Interviewer: The target is an RNA polymerase sigma-70 region 4 domain-containing protein from Coriobacteriaceae.

Target sequence: MTAEEYFEIARDTVRRIERHPYMVQAMLSRETCKAQSYDSIGHGSGSTDARTLTDSRMDMEERFRRERADMLSVVEDARAVCRGVRAANPHHSLWGDALELYYIEDMTIDTLACALYISRSQAYIELQRALEWVDSVGIARAKDGMGQAALF

Starting minibinder: EEEEEEEETEEEKERRAKARRVFFRLLERVLESLRSERDDEGVGRVSKSDEEEAVEIAKQFIPDPAKAEAYARAVMRAIAAAFRRRRRRRRRRQ

Folding the sequences together gives this model.
Amino acid sequence: MTAEEYFEIARDTVRRIERHPYMVQAMLSRETCKAQSYDSIGHGSGSTDARTLTDSRMDMEERFRRERADMLSVVEDARAVCRGVRAANPHHSLWGDALELYYIEDMTIDTLACALYISRSQAYIELQRALEWVDSVGIARAKDGMGQAALF
Amino acid sequence: EEEEEEEETEEEKERRAKARRVFFRLLERVLESLRSERDDEGVGRVSKSDEEEAVEIAKQFIPDPAKAEAYARAVMRAIAAAFRRRRRRRRRRQ
């Protein structure tokens, strides 16, 4: 997996996290509507139907909680790589910042350039150089700061 | 690579770099504040005190005070607008 592919996955995950609460609310509301329609005709008495629907909803809520935790883990892993890039590259002080603002904070290239006080062209260069460095040491070593031994 | 004149330039370069790092730490704090407030109650705006702090820090690495002020306010407005667009995009489909 290239560094660019890794960070694009992280950015997609950030976007999904932002949408996730609304998707969960919509799905739980639909399950509530289903539970109400089961009340009209049940195979067994209402107690069995009520218990079954409660278990199904609880299973869905547990799945969504785990799903959200998994997504947060992906984003935090990418944030750790940004910290490692900063730690390993004190003479390239914009690399970690560029990766974090662009991929984790989901900024456009124009907003990134503004935030770093550099041109749009330079912002693109800083991103590419940071990604190239991560590719050169590998994502795992970058995250652990292992690239610190690879000085100028 | 004679560094005597560049030594003075290097000193100014380091001072500006320190100021830019301080500005970035403020930017990170502002971004975190916007994230923590956006879903329930926030309007997606940078506080007046944070904006003024950004202006004062920018003056430390941008020599023209008017340019420093314009830059700092532009950055703060741009990140707030980006957050508002992301919030609108998230809710548009749902």
């Amino acid at each position: 997996m290239t560094a660019e592919e890794y960070f694009e996955i992280a950015r997609d995950t950030v976007r999904r996290i932002e949408r996730h609460p609304y998707m969960v609310q919509a799905m739980l509301s639909r399950e509530t509507c289903k539970a109400q329609s089961y009340d009209s005709i049940g195979h067994g008495s209402g107690s069995t139907d009520a218990r079954t629907l409660t278990d199904s909803r609880m299973d869905m809520e547990e799945r969504f909680r785990r799903e959200r935790a998994d997504m947060l883990s992906v984003v935090e892993d990418a944030r750790a790589v940004c910290r490692g890039v900063r730690a390993a590259n004190p003479h390239h002080s914009l690399w970690g910042d560029a990766l974090e603002l662009y991929y984790i904070e989901d900024m456009t290239i124009d907003t990134l350039a503004c935030a770093l006080y550099i041109s749009r062209s330079q912002a693109y260069i800083e991103l590419q150089r940071a990604l190239e460095w991560v590719d050169s040491v590998g994502i795992a070593r970058a995250k652990d700061g292992m690239g610190q031994a690879a000085l100028f | 690579e004679e560094e005597e004149e560049e030594e003075e330039t290097e000193e100014e370069k380091e001072r500006r770099a320190k100021a830019r790092r301080v500005f970035f730490r403020l930017l990170e704090r502002v971004l975190e504040s916007l994230r923590s407030e956006r879903d329930d109650e926030g309007v997606g705006r940078v506080s007046k005190s944070d904006e003024e702090e950004a202006v004062e820090i920018a003056k430390q690495f941008i020599p023209d005070p008017a340019k420093a002020e314009a830059y700092a306010r532009a950055v703060m407005r741009a990140i707030a607008a980006a957050f508002r667009r992301r919030r609108r995009r998230r809710r548009r489909r749902q």

Designer: All structures here, and all verdicts on whether a mutation helps, hurts or leaves binding alone, are computed rather than measured.

Interviewer: In the binder's third helix, Tyr71 rests against target Tyr117 and hydrogen-bonds to the backbone of target Ala115. What does Y71E do?

Designer: It is predicted to destabilize the complex severely, and no reliable binding mode emerges. Glutamate probably cannot replace the aromatic ring's broad packing surface, and it brings a charge to a largely nonpolar patch.

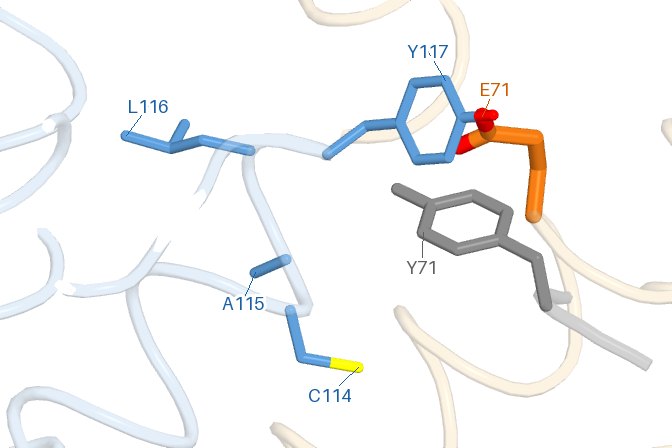
Y71E laid onto the starting pose near target Ala115 and Tyr117, with the old side chain gray, the new one orange and target residues blue. In every panel, a dashed line is a polar contact in that particular model; the text goes by what most predictions agree on, which may be fewer bonds.

Interviewer: Binder Glu28, in the first helix, lies close to the similarly charged target Glu100. How does E28M fare?

Designer: It comes out far ahead in the prediction and becomes the incumbent. Methionine packs against target Glu100 and Leu101, so the mutation likely both relieves repulsion and adds nonpolar contact. Elsewhere, binder Arg21 gains a salt bridge to target Asp97, while binder Arg90 loses one to target Glu18.

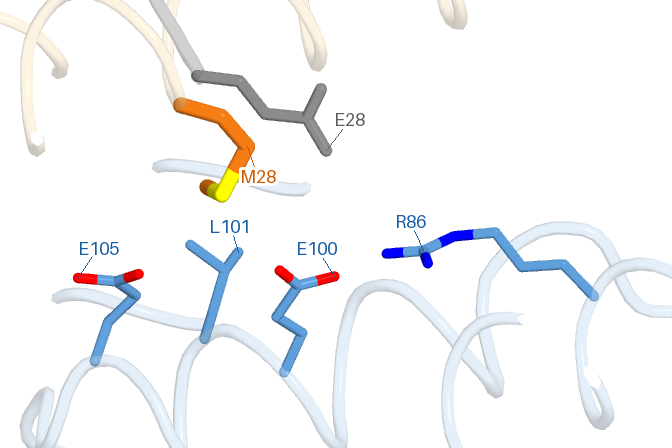
E28M beside target Glu100, Leu101 and Glu105.

Interviewer: Arg86, in the binder's third helix, forms a salt bridge with target Glu18 and hydrogen-bonds to the backbone of Glu105 and Asp106. What about R86G?

Designer: A large predicted loss. Glycine makes no lasting contact with the target. Losing those polar links is the likely cause, and glycine's flexibility may also weaken the helix.

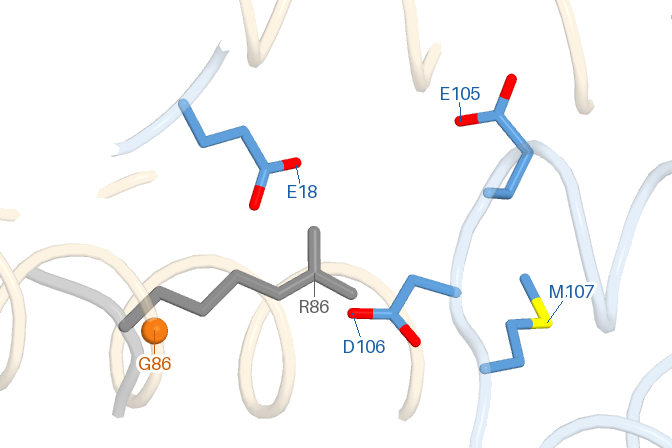
R86G with target Glu18, Glu105 and Asp106.

Interviewer: Back in the first helix, binder Phe24 lies against target Asp97 and Leu101. What happens with F24D?

Designer: It scores far below the incumbent, and the model cannot place the binder with confidence. Aspartate removes the ring and would put a negative charge near target Asp97 and Glu100, probably trading good packing for repulsion.

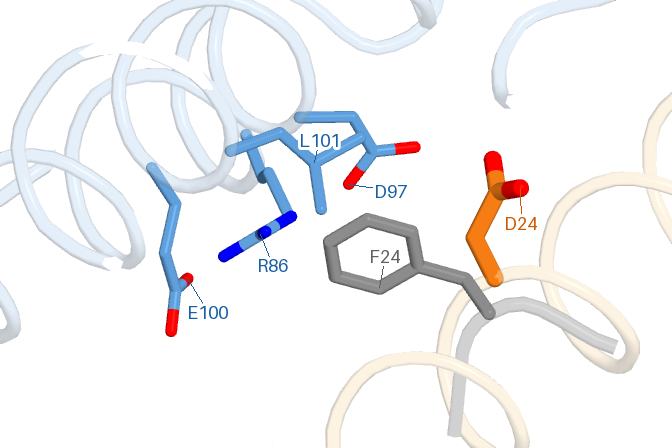
F24D among target Asp97, Glu100 and Leu101.

Interviewer: Phe61, in the binder's second helix, has no regular contact with the target. And F61I?

Designer: That is expected to enhance affinity, so it joins E28M in the incumbent. Isoleucine makes no regular contact either. However, binder Phe24 now reaches target Arg86, binder Leu27 meets target Leu101, and binder Arg90 regains its salt bridge with target Glu18. The binder's helices may settle differently, though the cause is uncertain.

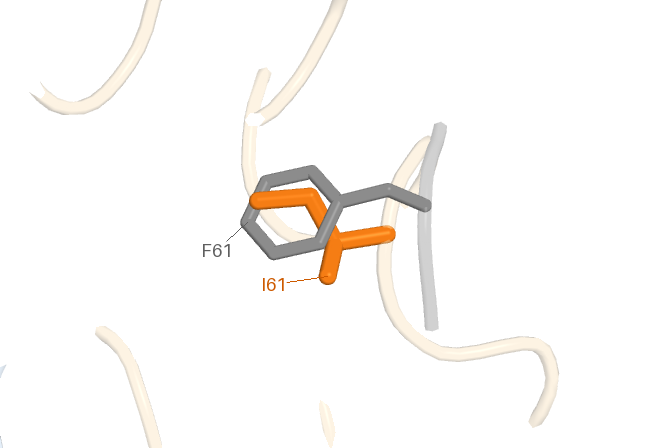
F61I, with no target residue near enough to be drawn.

Interviewer: In this incumbent, binder Arg86 hydrogen-bonds to the backbone of target Glu105 and Asp106. How does R86K compare?

Designer: The two are about level in the prediction, and arginine stays. Lysine keeps the backbone bond to target Glu105 and forms a salt bridge with Glu18. Together with the glycine result, this suggests that a long, positive side chain is what suits this acidic site.

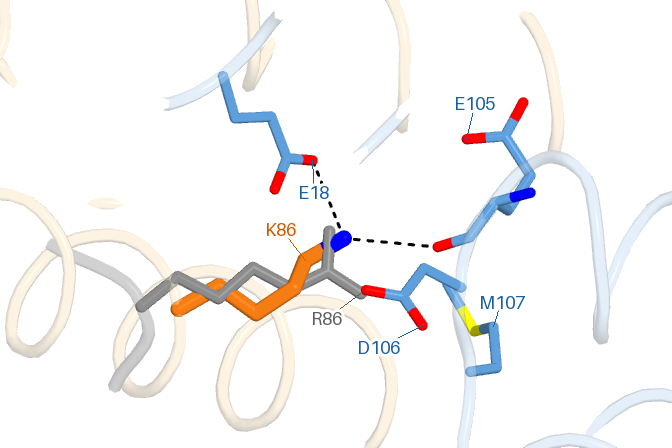
R86K near target Glu18, Glu105 and Asp106.

Interviewer: Leu31, in the binder's first helix, leans on target Glu105. What comes of L31V?

Designer: Predicted binding is essentially unchanged, so leucine is retained. Valine still touches target Glu105, and a smaller nonpolar side chain is apparently enough here.

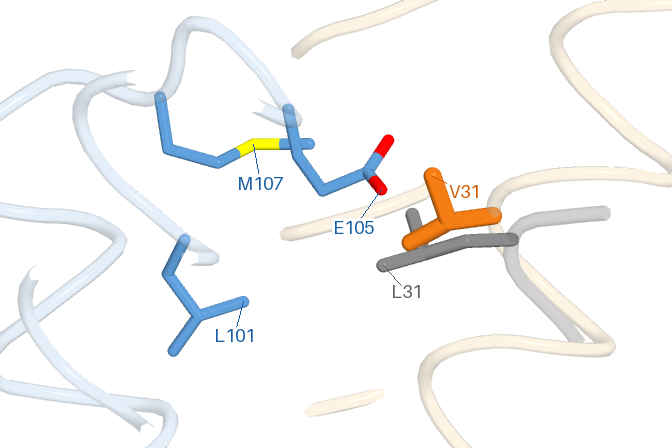
L31V with target Leu101, Glu105 and Met107.

Interviewer: In the same helix, binder Arg21 pairs with target Asp97 but also sits near the target's positively charged Arg86. What does R21K give?

Designer: It comes out behind in the prediction. Lysine holds no steady contact, so the salt bridge is gone, as is the one between binder Arg90 and target Glu18. Arginine's longer reach and broader charged tip may matter here, so keeping the charge does not guarantee keeping the interaction.

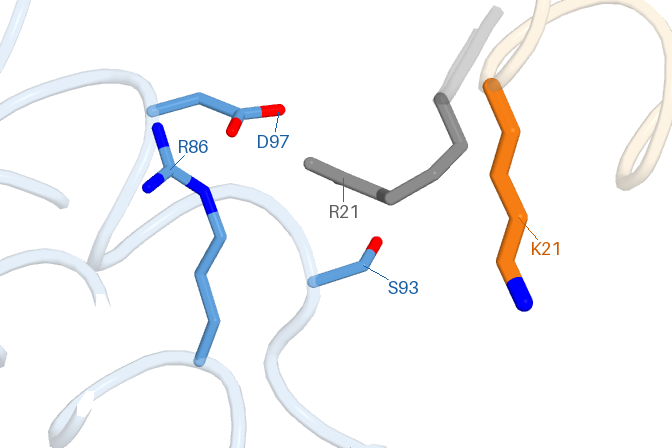
R21K near target Arg86, Ser93 and Asp97.

Interviewer: Binder Ala74, in the third helix, only grazes target Cys114. What is the verdict on A74P?

Designer: It is expected to reduce affinity, and alanine stays. Proline loses that light contact, but the likelier problem is the backbone. Lacking an amide hydrogen, proline tends to distort helices, and this helix also carries binder Tyr71.

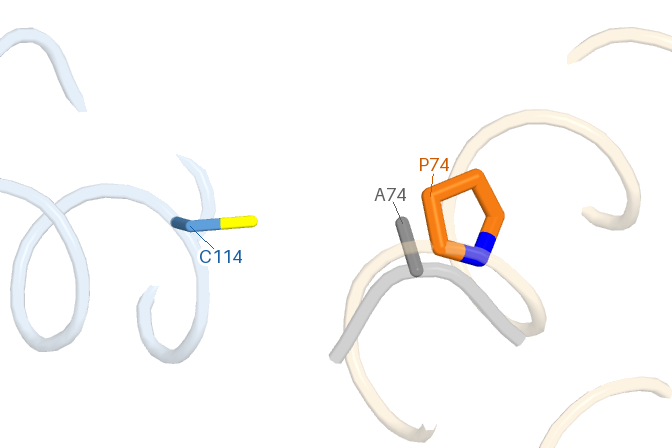
A74P next to target Cys114.

Interviewer: Its neighbor in the binder, Val75, packs against target Cys114 and Ala115. Where does V75A land?

Designer: It is predicted to stabilize the complex and is carried forward with E28M and F61I. Alanine only brushes those two residues, while binder Leu31 gains contact with target Met107 and binder Arg86 with target Asp106. Other contacts disappear, including binder Leu27 against target Leu101, so the contacts alone don't explain the gain. Alanine favors helices more than valine does and may let this one seat more comfortably.

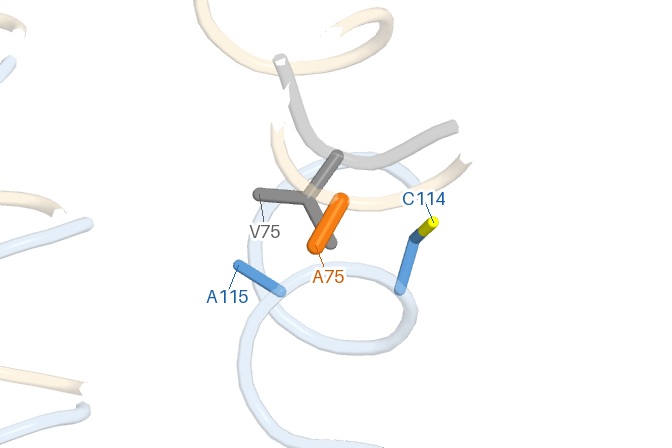
V75A facing target Cys114 and Ala115.

Interviewer: Further along that helix, binder Ala82 makes glancing contact with target Met107 and Thr111. What about A82H?

Designer: It brings neither a predicted gain nor a loss, and the incumbent stands. Histidine hydrogen-bonds to the backbone of target Glu105 and packs against Met107, but binder Met28 comes away from target Glu100 and Leu101. These changes may cancel out.

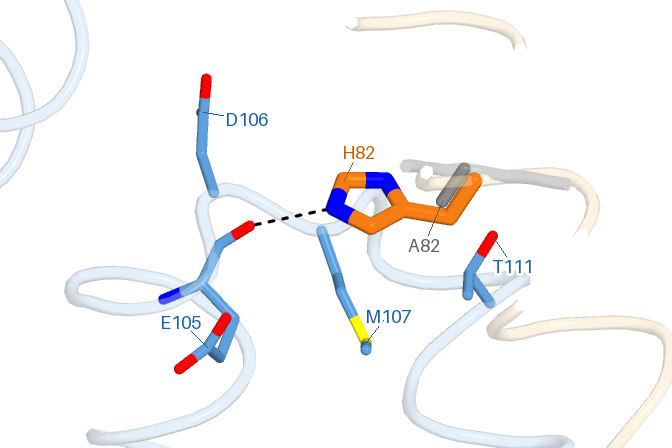
A82H with target Glu105, Met107 and Thr111.

Interviewer: Arg93, in the binder's tail, has no persistent partner on the target. How does R93L do?

Designer: It scores about the same as the incumbent and is not adopted. Leucine lies against target Arg19, and binder Arg86 and Arg89 gain salt bridges to target Glu105 and Asp106, respectively. A contact made by a presumably mobile tail may be worth little.

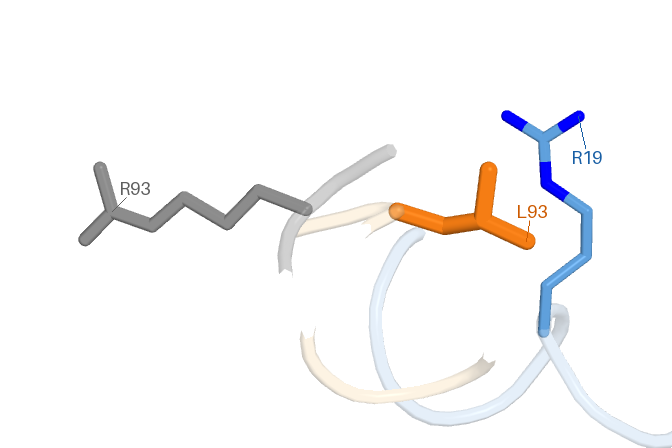
R93L beside target Arg19.

Interviewer: Binder Tyr71 now packs against both target Ala115 and Tyr117, and keeps its bond to the Ala115 backbone. What does Y71R do?

Designer: It falls far behind in the prediction. Arginine still touches target Tyr117, but hydrogen-bonds to the backbone of Ala113 and Ile118 instead. Binder Phe24 loses target Leu116, and binder Met28 loses target Glu100 and Leu101. With both charges faring badly here, the neutral aromatic ring probably helps position the whole interface.

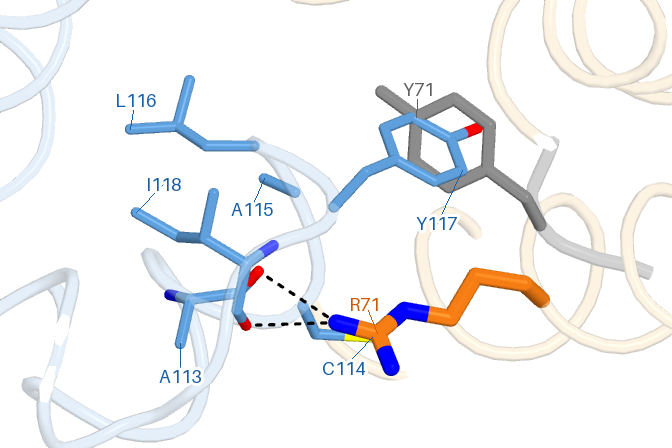
Y71R with target Ala113, Ala115, Tyr117 and Ile118.

Interviewer: Binder Leu31 currently touches target Glu105 and Met107. And L31R?

Designer: The model gives a large loss in affinity. Arginine forms a salt bridge with target Glu105, but it approaches the positive target Arg79 and gives up Met107. The binder shifts, and its Met28 leaves target Glu100 and Leu101. Since valine is tolerated, this site seems to prefer a compact nonpolar group, even with an acid nearby.

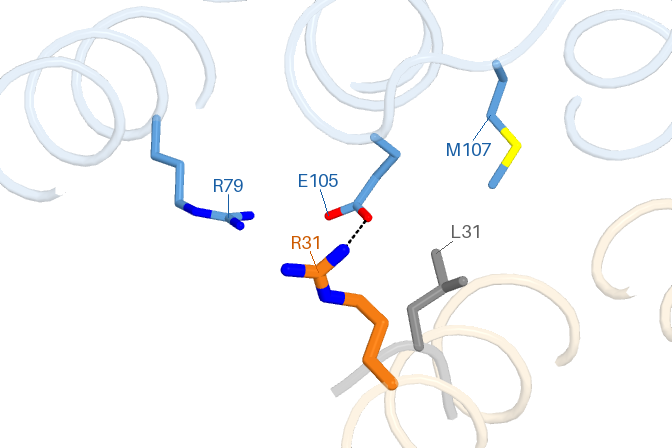
L31R among target Arg79, Glu105 and Met107.

Interviewer: Binder Phe24 now nestles against target Asp97, Glu100, Leu101 and Leu116. What happens with F24Y?

Designer: Expected affinity holds steady, and phenylalanine remains. Tyrosine preserves that packing and adds hydrogen bonds to target Arg86 and Glu100. These may only repay the cost of taking its hydroxyl out of water. Given the aspartate result, the ring seems to be what counts.

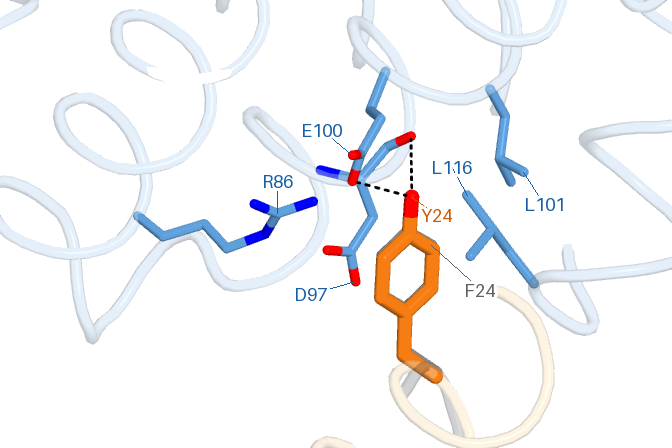
F24Y with target Arg86, Asp97, Glu100, Leu101 and Leu116.

Interviewer: Which design is best overall?

Designer: E28M/F61I/V75A, which scores far above the start and has a confidently predicted interface.

Final sequence: EEEEEEEETEEEKERRAKARRVFFRLLMRVLESLRSERDDEGVGRVSKSDEEEAVEIAKQIIPDPAKAEAYARAAMRAIAAAFRRRRRRRRRRQ

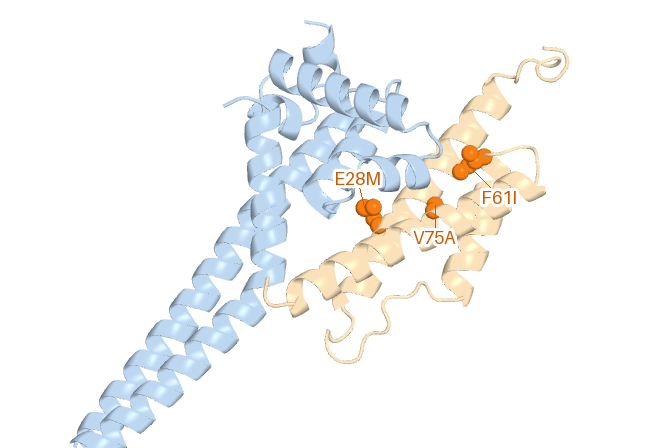
The final complex, with the target pale blue, the binder pale orange and the side chains that differ from the start as orange spheres.

Interviewer: What does this target want from a binder?

Designer: The predictions favor nonpolar packing from the binder's first and third helices, supported by well-placed positive charges. In the first helix, that means an aromatic ring at 24 and methionine at 28, both against target Leu101, and leucine or valine at 31 by target Glu105. Arginine is preferred to lysine at 21, although its bridge to target Asp97 does not persist in the final model.

In the third helix, they favor tyrosine at 71 against target Ala115 and Tyr117, a small alanine at 75, and arginine or lysine at 86 by target Glu18 and Glu105. Away from the interface, isoleucine is preferred to phenylalanine at binder position 61.

They disfavor acids at binder positions 24 and 28, either charge at 71, arginine at 31, proline at 74 and glycine at 86. Extra hydrogen bonds or salt bridges bring no predicted benefit when they displace the central packing.